Binder design against a Helicobacter pylori type VII secretion protein

A phenylalanine on one of the target's helices sits in the middle of the site, within reach of side chains from two binder helices. Around it lie more aromatic and aliphatic residues, bordered by polar and charged ones. The target is a type VII secretion protein from Helicobacter pylori, possibly a single domain of it, and the binder is a 72-residue miniprotein.

Target sequence: MSRVQMDTEEVREFVGHLERFKELLREEVNSLSNHFHNLESWRDARRDKFSEVLDNLKSTFNEFDEAAQEQIAWLKERIRVLEEDY

Starting binder sequence: MSSKEREIYASYTRIFFAVFFWKMNGGDEEELRRKLSSLPPEARLVALILVDALRASSSSSSRERERERERQ

Predicted structure:
Amino acid sequence: MSRVQMDTEEVREFVGHLERFKELLREEVNSLSNHFHNLESWRDARRDKFSEVLDNLKSTFNEFDEAAQEQIAWLKERIRVLEEDY
Amino acid sequence: MSSKEREIYASYTRIFFAVFFWKMNGGDEEELRRKLSSLPPEARLVALILVDALRASSSSSSRERERERERQ
Repeated sequence: MSRVQMDTEEVREFVGHLERFKELLREEVNSLSNHFHNLESWRDARRDKFSEVLDNLKSTFNEFDEAAQEQIAWLKERIRVLEEDY
Repeated sequence: MSSKEREIYASYTRIFFAVFFWKMNGGDEEELRRKLSSLPPEARLVALILVDALRASSSSSSRERERERERQ
């Protein structure tokens, strides 16, 4: 087993996990949003509160998706450089 | 999807929502970082990406400070 300061195989596995996780999370957030909007008869203060939480969740996910993609791109470039010098 | 992958993603999902709701309830970031320090390395990195995202999503604070300067 190669001993480098950065184990590119372990990093590549993490990148794959992060990519798949953010896509799964996107699907869950979208599904929750769709189910919420299909509750046409729910019209009380708790519905309004949940809508606010859901909006915050969507905004938070969008920022997470962007930050994760930046980290993914940086890690992929780092892997490419390390393997190219090989 | 393997059962190992399911456990990984379930763990990441729990962390994501725990961090999200901690911040929604006005939780202290320093206390949150202490709680996150016990996580396995991969899970800790996911949680740190989320903390950075929560800072970015509070960019309205930066705009509010900018509005305050415009008033002065």

That central residue is the target's Phe64. The binder's first helix covers target residues from His17 to Leu25 and from Val53 to Phe64, while its third helix runs past the target's Phe14 and the stretch from Thr60 to Gln71. All structures and binding effects here are computed, not measured. Substitutions are always in the binder, and each variant is made from and compared with the reference, the best design up to that point.

The first variant combines I49W and A53M. Binder Ile49 rests against the target's Phe64, Ala67, Ala68 and Gln71, and binder Ala53 against its Glu63 and Phe64. The pair is computed to be unfavorable. The model cannot place this variant with confidence. Enlarging side chains a helical turn apart may crowd the target helix, though neither can be blamed individually.

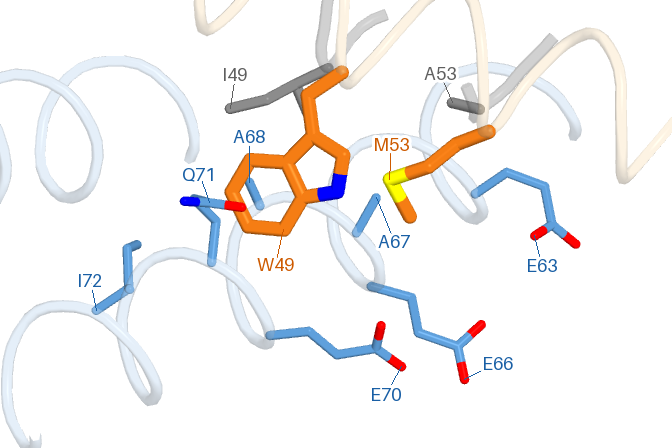
I49W and A53M, laid onto the reference pose near target Glu63, Ala67, Ala68 and Gln71, with old side chains gray, new ones orange and target residues blue. Here and below, any dashes link polar atoms that lie close in one sampled model; a bond that most other predictions lack is treated as absent in the text.

F16L replaces a binder ring that lies among the target's Leu25, Leu57 and Phe64. The computed effect is strongly unfavorable, and no reliable binding arrangement emerges. Leucine is still hydrophobic, but probably lacks the reach and flat surface to fill this space between the target's helices.

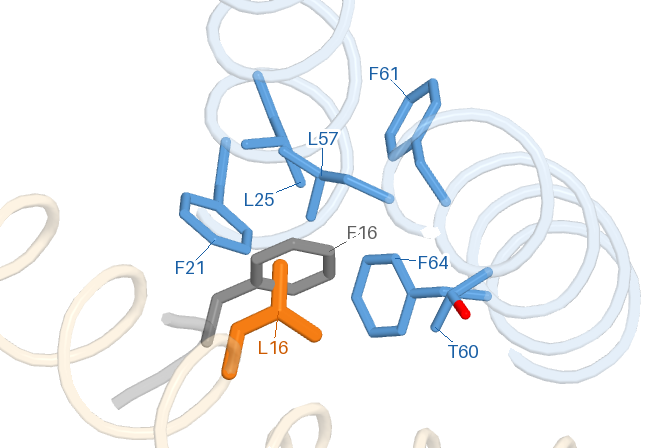
F16L among target Phe21, Leu25, Leu57, Phe61 and Phe64.

A53R puts a long, charged side chain where the binder's alanine meets target Glu63 and Phe64. It is computed to be unfavorable. The arginine forms salt bridges with target Glu66 and Glu70 and lies along Ala67, but binder Phe17 loses target Leu25, and binder Glu42 and Val46 lose target Phe14. The binder appears to shift, giving up more hydrophobic packing than its new contacts repay.

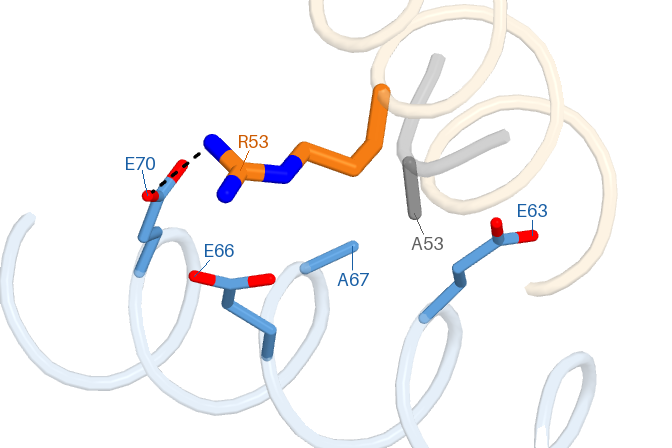
A53R near target Glu63, Glu66, Ala67 and Glu70, with the old binder laid onto the new pose.

Binder Phe20 spreads over the target's Val53, Asn56, Leu57 and Thr60, and F20I exchanges it for a smaller, branched residue. This is computed to be highly unfavorable. The binder's position becomes uncertain, which suggests that isoleucine cannot cover the surface the ring spans.

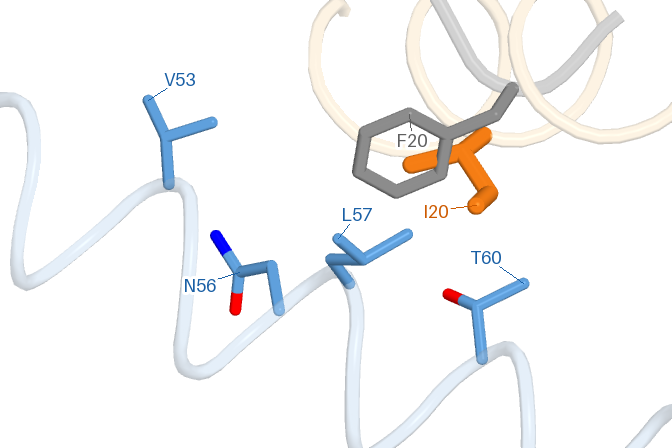
F20I against target Val53, Asn56, Leu57 and Thr60.

P41R alters a proline in the binder's third helix that has no consistent contact with the target. The substitution is computed to be favorable, and the variant becomes the reference. Arg41 forms a salt bridge with target Glu10, apparently extending the interface at its edge with a complementary charge.

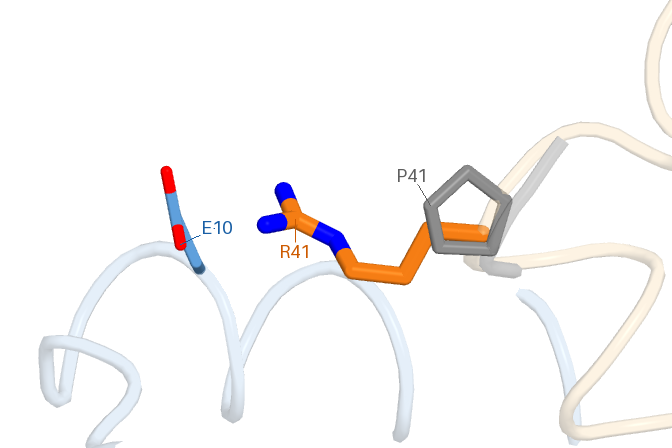
P41R and target Glu10.

F16M and L50F come together. In the reference, binder Phe16 contacts target Leu25, Leu57, Phe61 and Phe64, while binder Leu50 also leans on Phe64. The computed result is very unfavorable, with no trustworthy placement of the binder. A ring at position 50 does not seem to replace the one removed at 16, and may add crowding of its own.

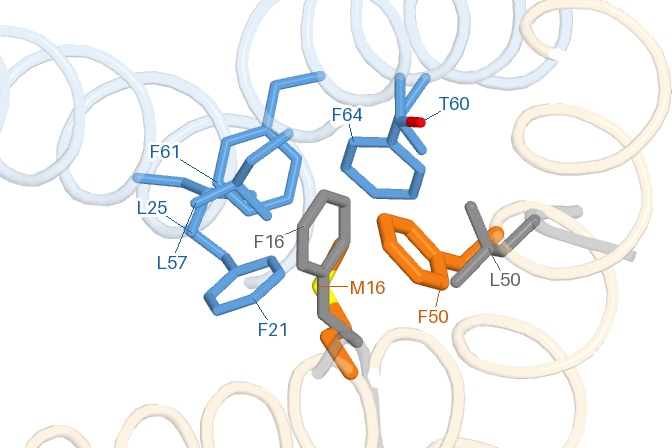
F16M and L50F among target Leu25, Leu57, Phe61 and Phe64.

E42D shortens a binder glutamate that touches target Phe14, hydrogen-bonds to target His17 and sits close to the like charge of target Glu13. The change is computed to be favorable and joins Arg41 in the reference. Asp42 keeps the Phe14 contact but has neither the hydrogen bond nor the close approach to Glu13. Relief of repulsion may contribute, as may the fit of a shorter side chain.

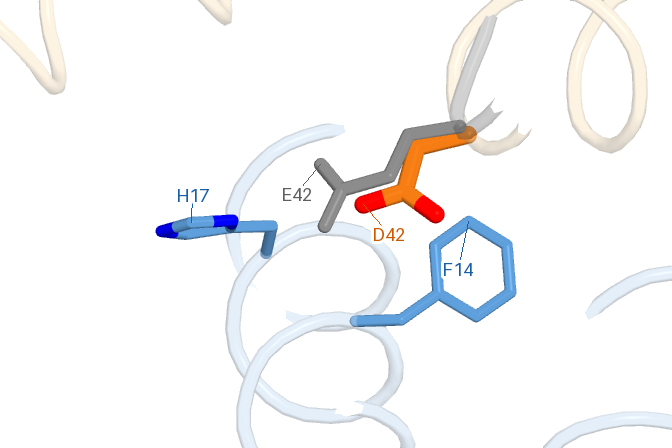
E42D beside target Phe14 and His17.

The next variant pairs I8R with S57A. Binder Ile8 only grazes target His17, and binder Ser57 lies against target Glu63. Together they are computed to be unfavorable. Arg8 makes fuller contact with His17, while Ala57 keeps little contact with Glu63. The cost could come from losing the serine or adding the charge, and this variant does not separate them.

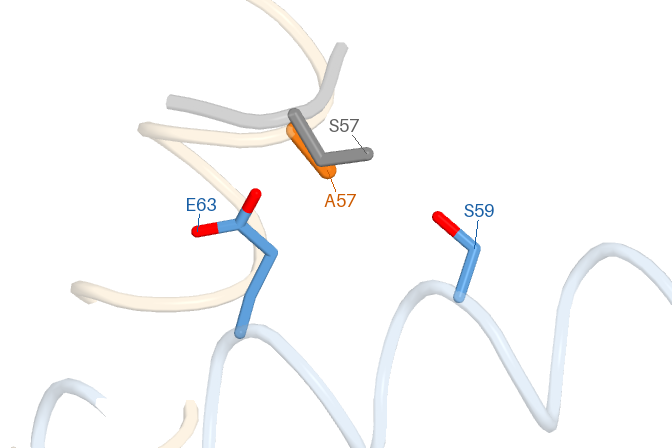
S57A near target Ser59 and Glu63.

Y9R and M24Q change opposite ends of the first helix's binding face. Binder Tyr9 lies across target His17, Arg20, Phe21 and Leu24, and binder Met24 meets target Val53 and Asn56. The prediction is strongly unfavorable. Arg9 merely brushes Phe21, and Gln24 hydrogen-bonds to Asn56 but leaves Val53. A new salt bridge from binder Glu5 to target Arg20 does not rescue the variant, probably because so much nonpolar contact is lost.

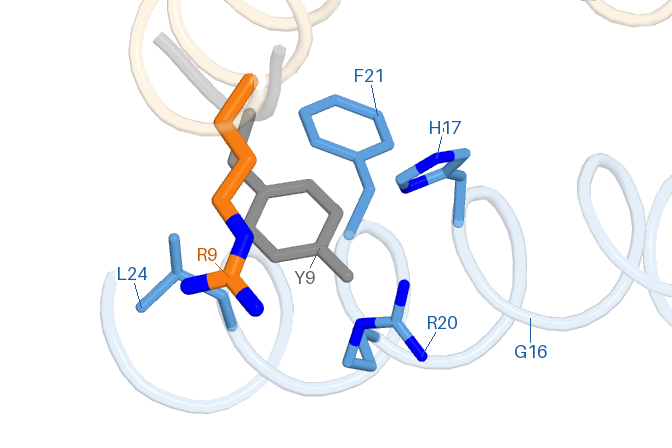
Y9R near target His17, Arg20, Phe21 and Leu24.

I49V trims one carbon from the binder isoleucine that touches target Phe64, Ala67, Ala68 and Gln71. It is computed to be unfavorable. Valine keeps the other contacts but no longer reaches Gln71. Considered alongside the earlier tryptophan variant, this suggests a space well matched to isoleucine.

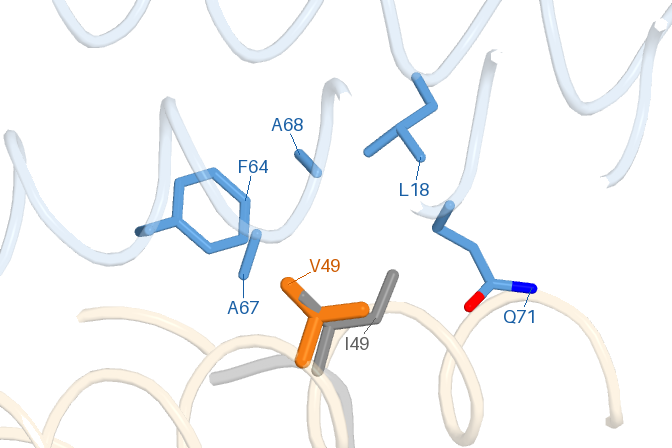
I49V among target Phe64, Ala67, Ala68 and Gln71.

L54I reshapes a binder leucine resting on target Thr60. Its computed effect is neutral, so the reference stays. Isoleucine makes only a glancing contact with Thr60, implying that close packing at this position matters little.

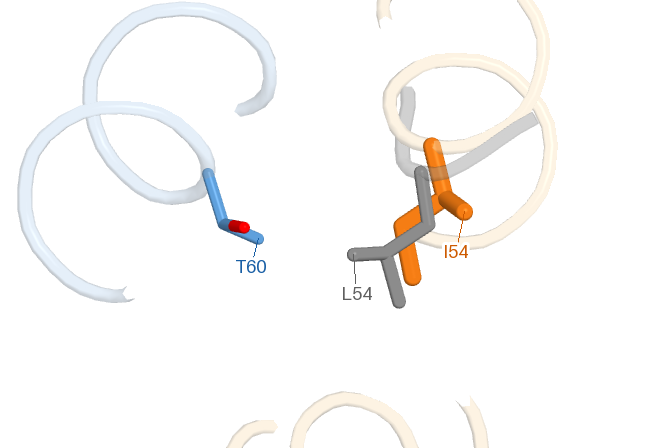
L54I beside target Thr60.

D42K reverses the charge of the binder aspartate next to target Phe14. The reversal is computed to be unfavorable. Lysine retains Phe14 and gains a salt bridge with target Glu13, so the contacts do not explain the loss. Charge pairing with Glu13 is evidently not enough to decide what suits position 42.

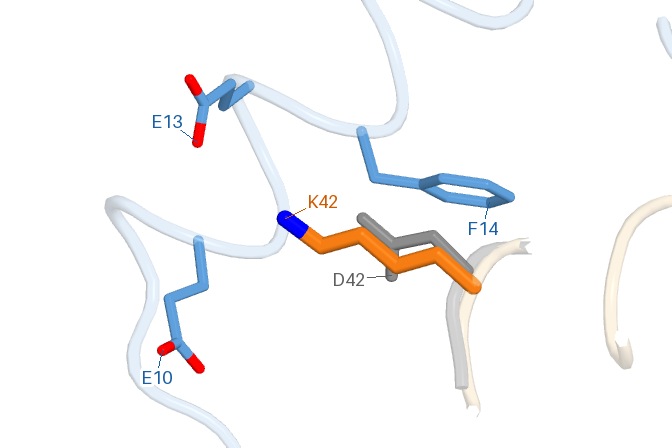
D42K near target Glu10, Glu13 and Phe14.

R41G removes the binder side chain that pairs with target Glu10. This is computed to be very unfavorable. The salt bridge disappears and binder Val46 loses target Phe64, although binder Tyr12 gains target His17. Beyond the missing charge, glycine's flexibility may loosen this end of the third helix.

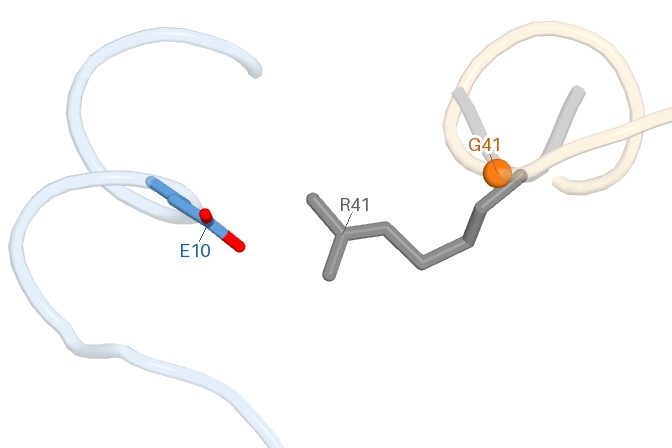
R41G and target Glu10.

T13M lengthens a binder threonine that makes only faint contact with target Phe21 and Glu28. The computed outcome is essentially unchanged, and the substitution is not kept. Methionine settles against target Phe21, Leu24 and Leu25. The added burial may be offset by the cost of ordering a flexible side chain.

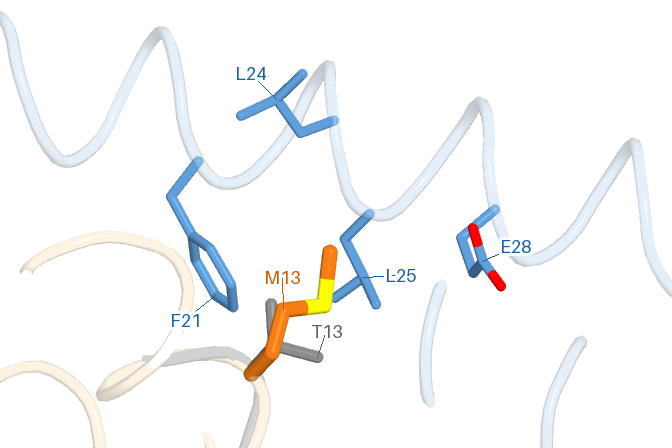
T13M near target Phe21, Leu24, Leu25 and Glu28.

F17I and L50G shrink binder Phe17, which contacts target Leu25 and Leu57, and binder Leu50, which contacts target Phe64. The combination is computed to be highly unfavorable. Ile17 has no lasting target contact, Gly50 scarcely meets Phe64, and binder Leu54 leaves target Thr60, which instead hydrogen-bonds to binder Lys23. Loss of the ring and a helix weakened by glycine are both plausible causes.

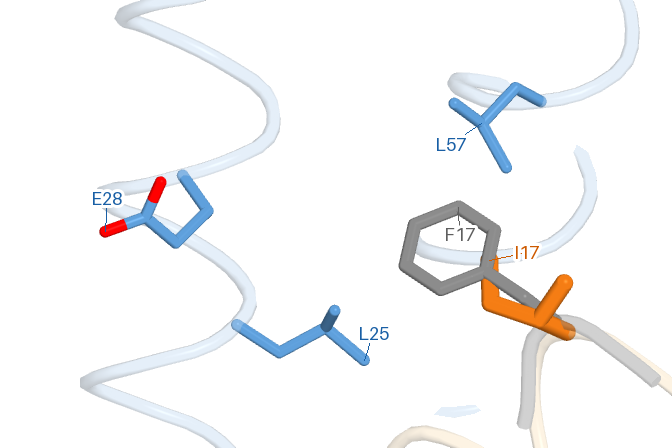
F17I near target Leu25, Glu28 and Leu57.

D42Y places a ring where the binder's aspartate touches target Phe14. It is computed to be neither favorable nor unfavorable, and Asp42 stays. Tyrosine keeps Phe14 and adds both packing and a hydrogen bond with target Glu10. The position seems to have room for bulk, but the extra contacts bring no predicted gain.

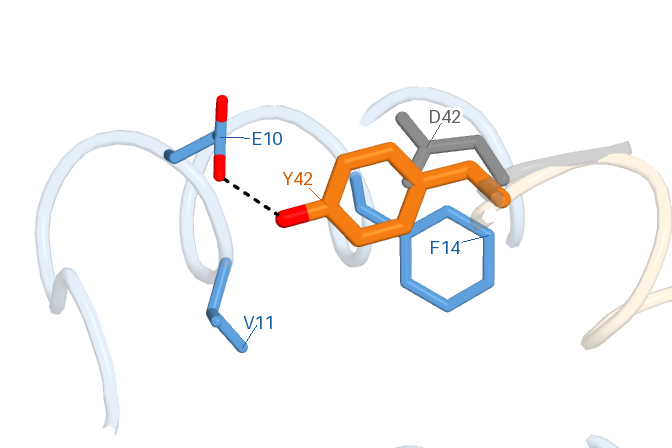
D42Y near target Glu10, Val11 and Phe14.

D42A is combined with A53S. In the reference, binder Asp42 touches target Phe14 and binder Ala53 touches target Glu63. The pair is computed to be strongly unfavorable. Yet Ala42 still meets Phe14, and Ser53 meets both Glu63 and Phe64, so the contacts offer no clear explanation. A hydroxyl beside Phe64 could be costly to bury, but the loss of the aspartate could equally be responsible.

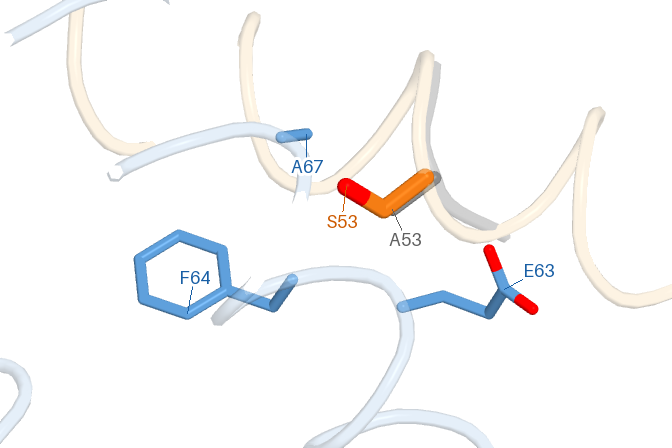
A53S beside target Glu63, Phe64 and Ala67.

F20W and R41H alter the binder ring over target Val53, Asn56, Leu57 and Thr60 and the binder arginine paired with target Glu10. The computed effect is unfavorable. Tryptophan covers much the same surface and hydrogen-bonds to Asn56, whereas His41 makes no stable target contact. The missing salt bridge is a likely cause, consistent with R41G, though the tryptophan's own effect remains unknown.

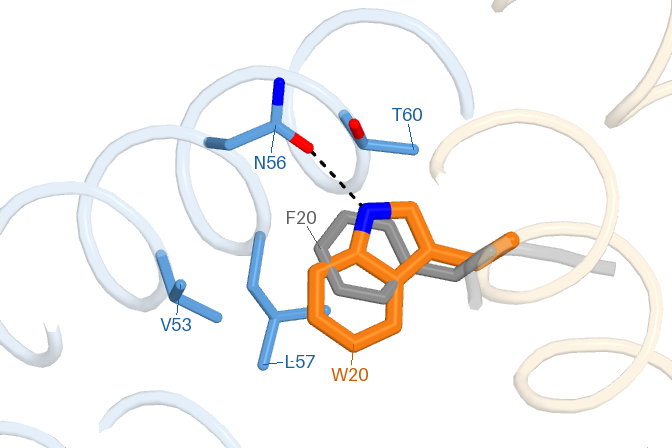
F20W against target Val53, Asn56, Leu57 and Thr60.

L45M and L50A change the binder leucines that contact target Phe14 and Phe64, respectively. This variant is computed to be favorable and becomes the reference. Met45 keeps Phe14 and reaches target Gln71, Ala50 still touches Phe64, and binder Ala56 gains contact with target Glu63. A longer reach at 45 and a compact, helix-favoring residue at 50 may seat the helix better, but neither is tested alone.

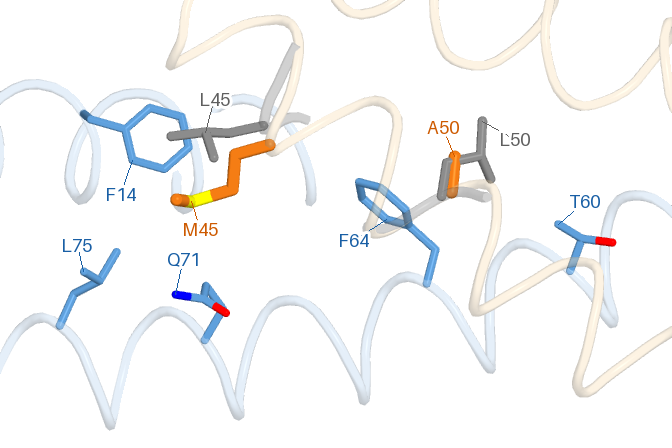
L45M and L50A near target Phe14, Thr60, Phe64, Gln71 and Leu75.

The best design overall carries P41R, E42D, L45M and L50A, all in the third helix. It is computed to be far more favorable than the starting binder, and its interface is predicted with confidence.

Final binder sequence: MSSKEREIYASYTRIFFAVFFWKMNGGDEEELRRKLSSLPRDARMVALIAVDALRASSSSSSRERERERERQ

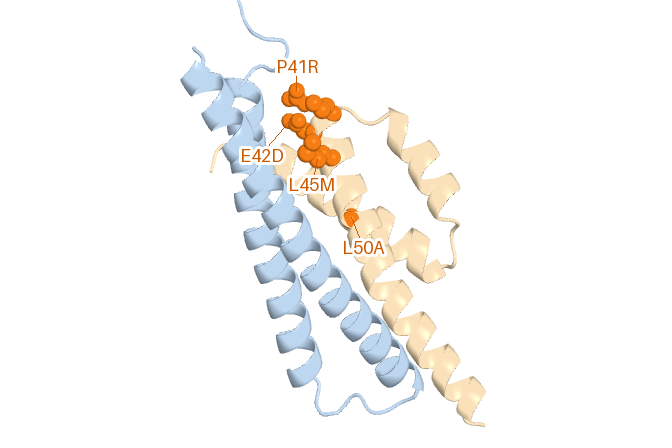
The final complex, with the target pale blue, the binder pale orange and the side chains that differ from the start as orange spheres.

The predictions favor a binder that covers this target's hydrophobic surface with aromatic side chains from its first helix. Binder Phe16 belongs among target Leu25, Leu57 and Phe64, and binder Phe20 over target Val53 to Thr60, with smaller aliphatic replacements strongly disfavored at both. Binder Tyr9, Phe17 and Met24 also look worth keeping, although that evidence comes from paired substitutions.

Along the third helix, the predictions favor closely fitted nonpolar residues around target Phe14 and Phe64: isoleucine at binder position 49, alanine at 53, and methionine at 45 together with alanine at 50. At the edge, they favor arginine at binder position 41 to pair with target Glu10, and aspartate at 42, where tyrosine does about as well. Binder positions 13 and 54 tolerate the hydrophobic replacements tried. The changes to avoid are glycine in the third helix, added bulk at 53, lysine at 42, and any new salt bridge or hydrogen bond that comes at the expense of hydrophobic packing.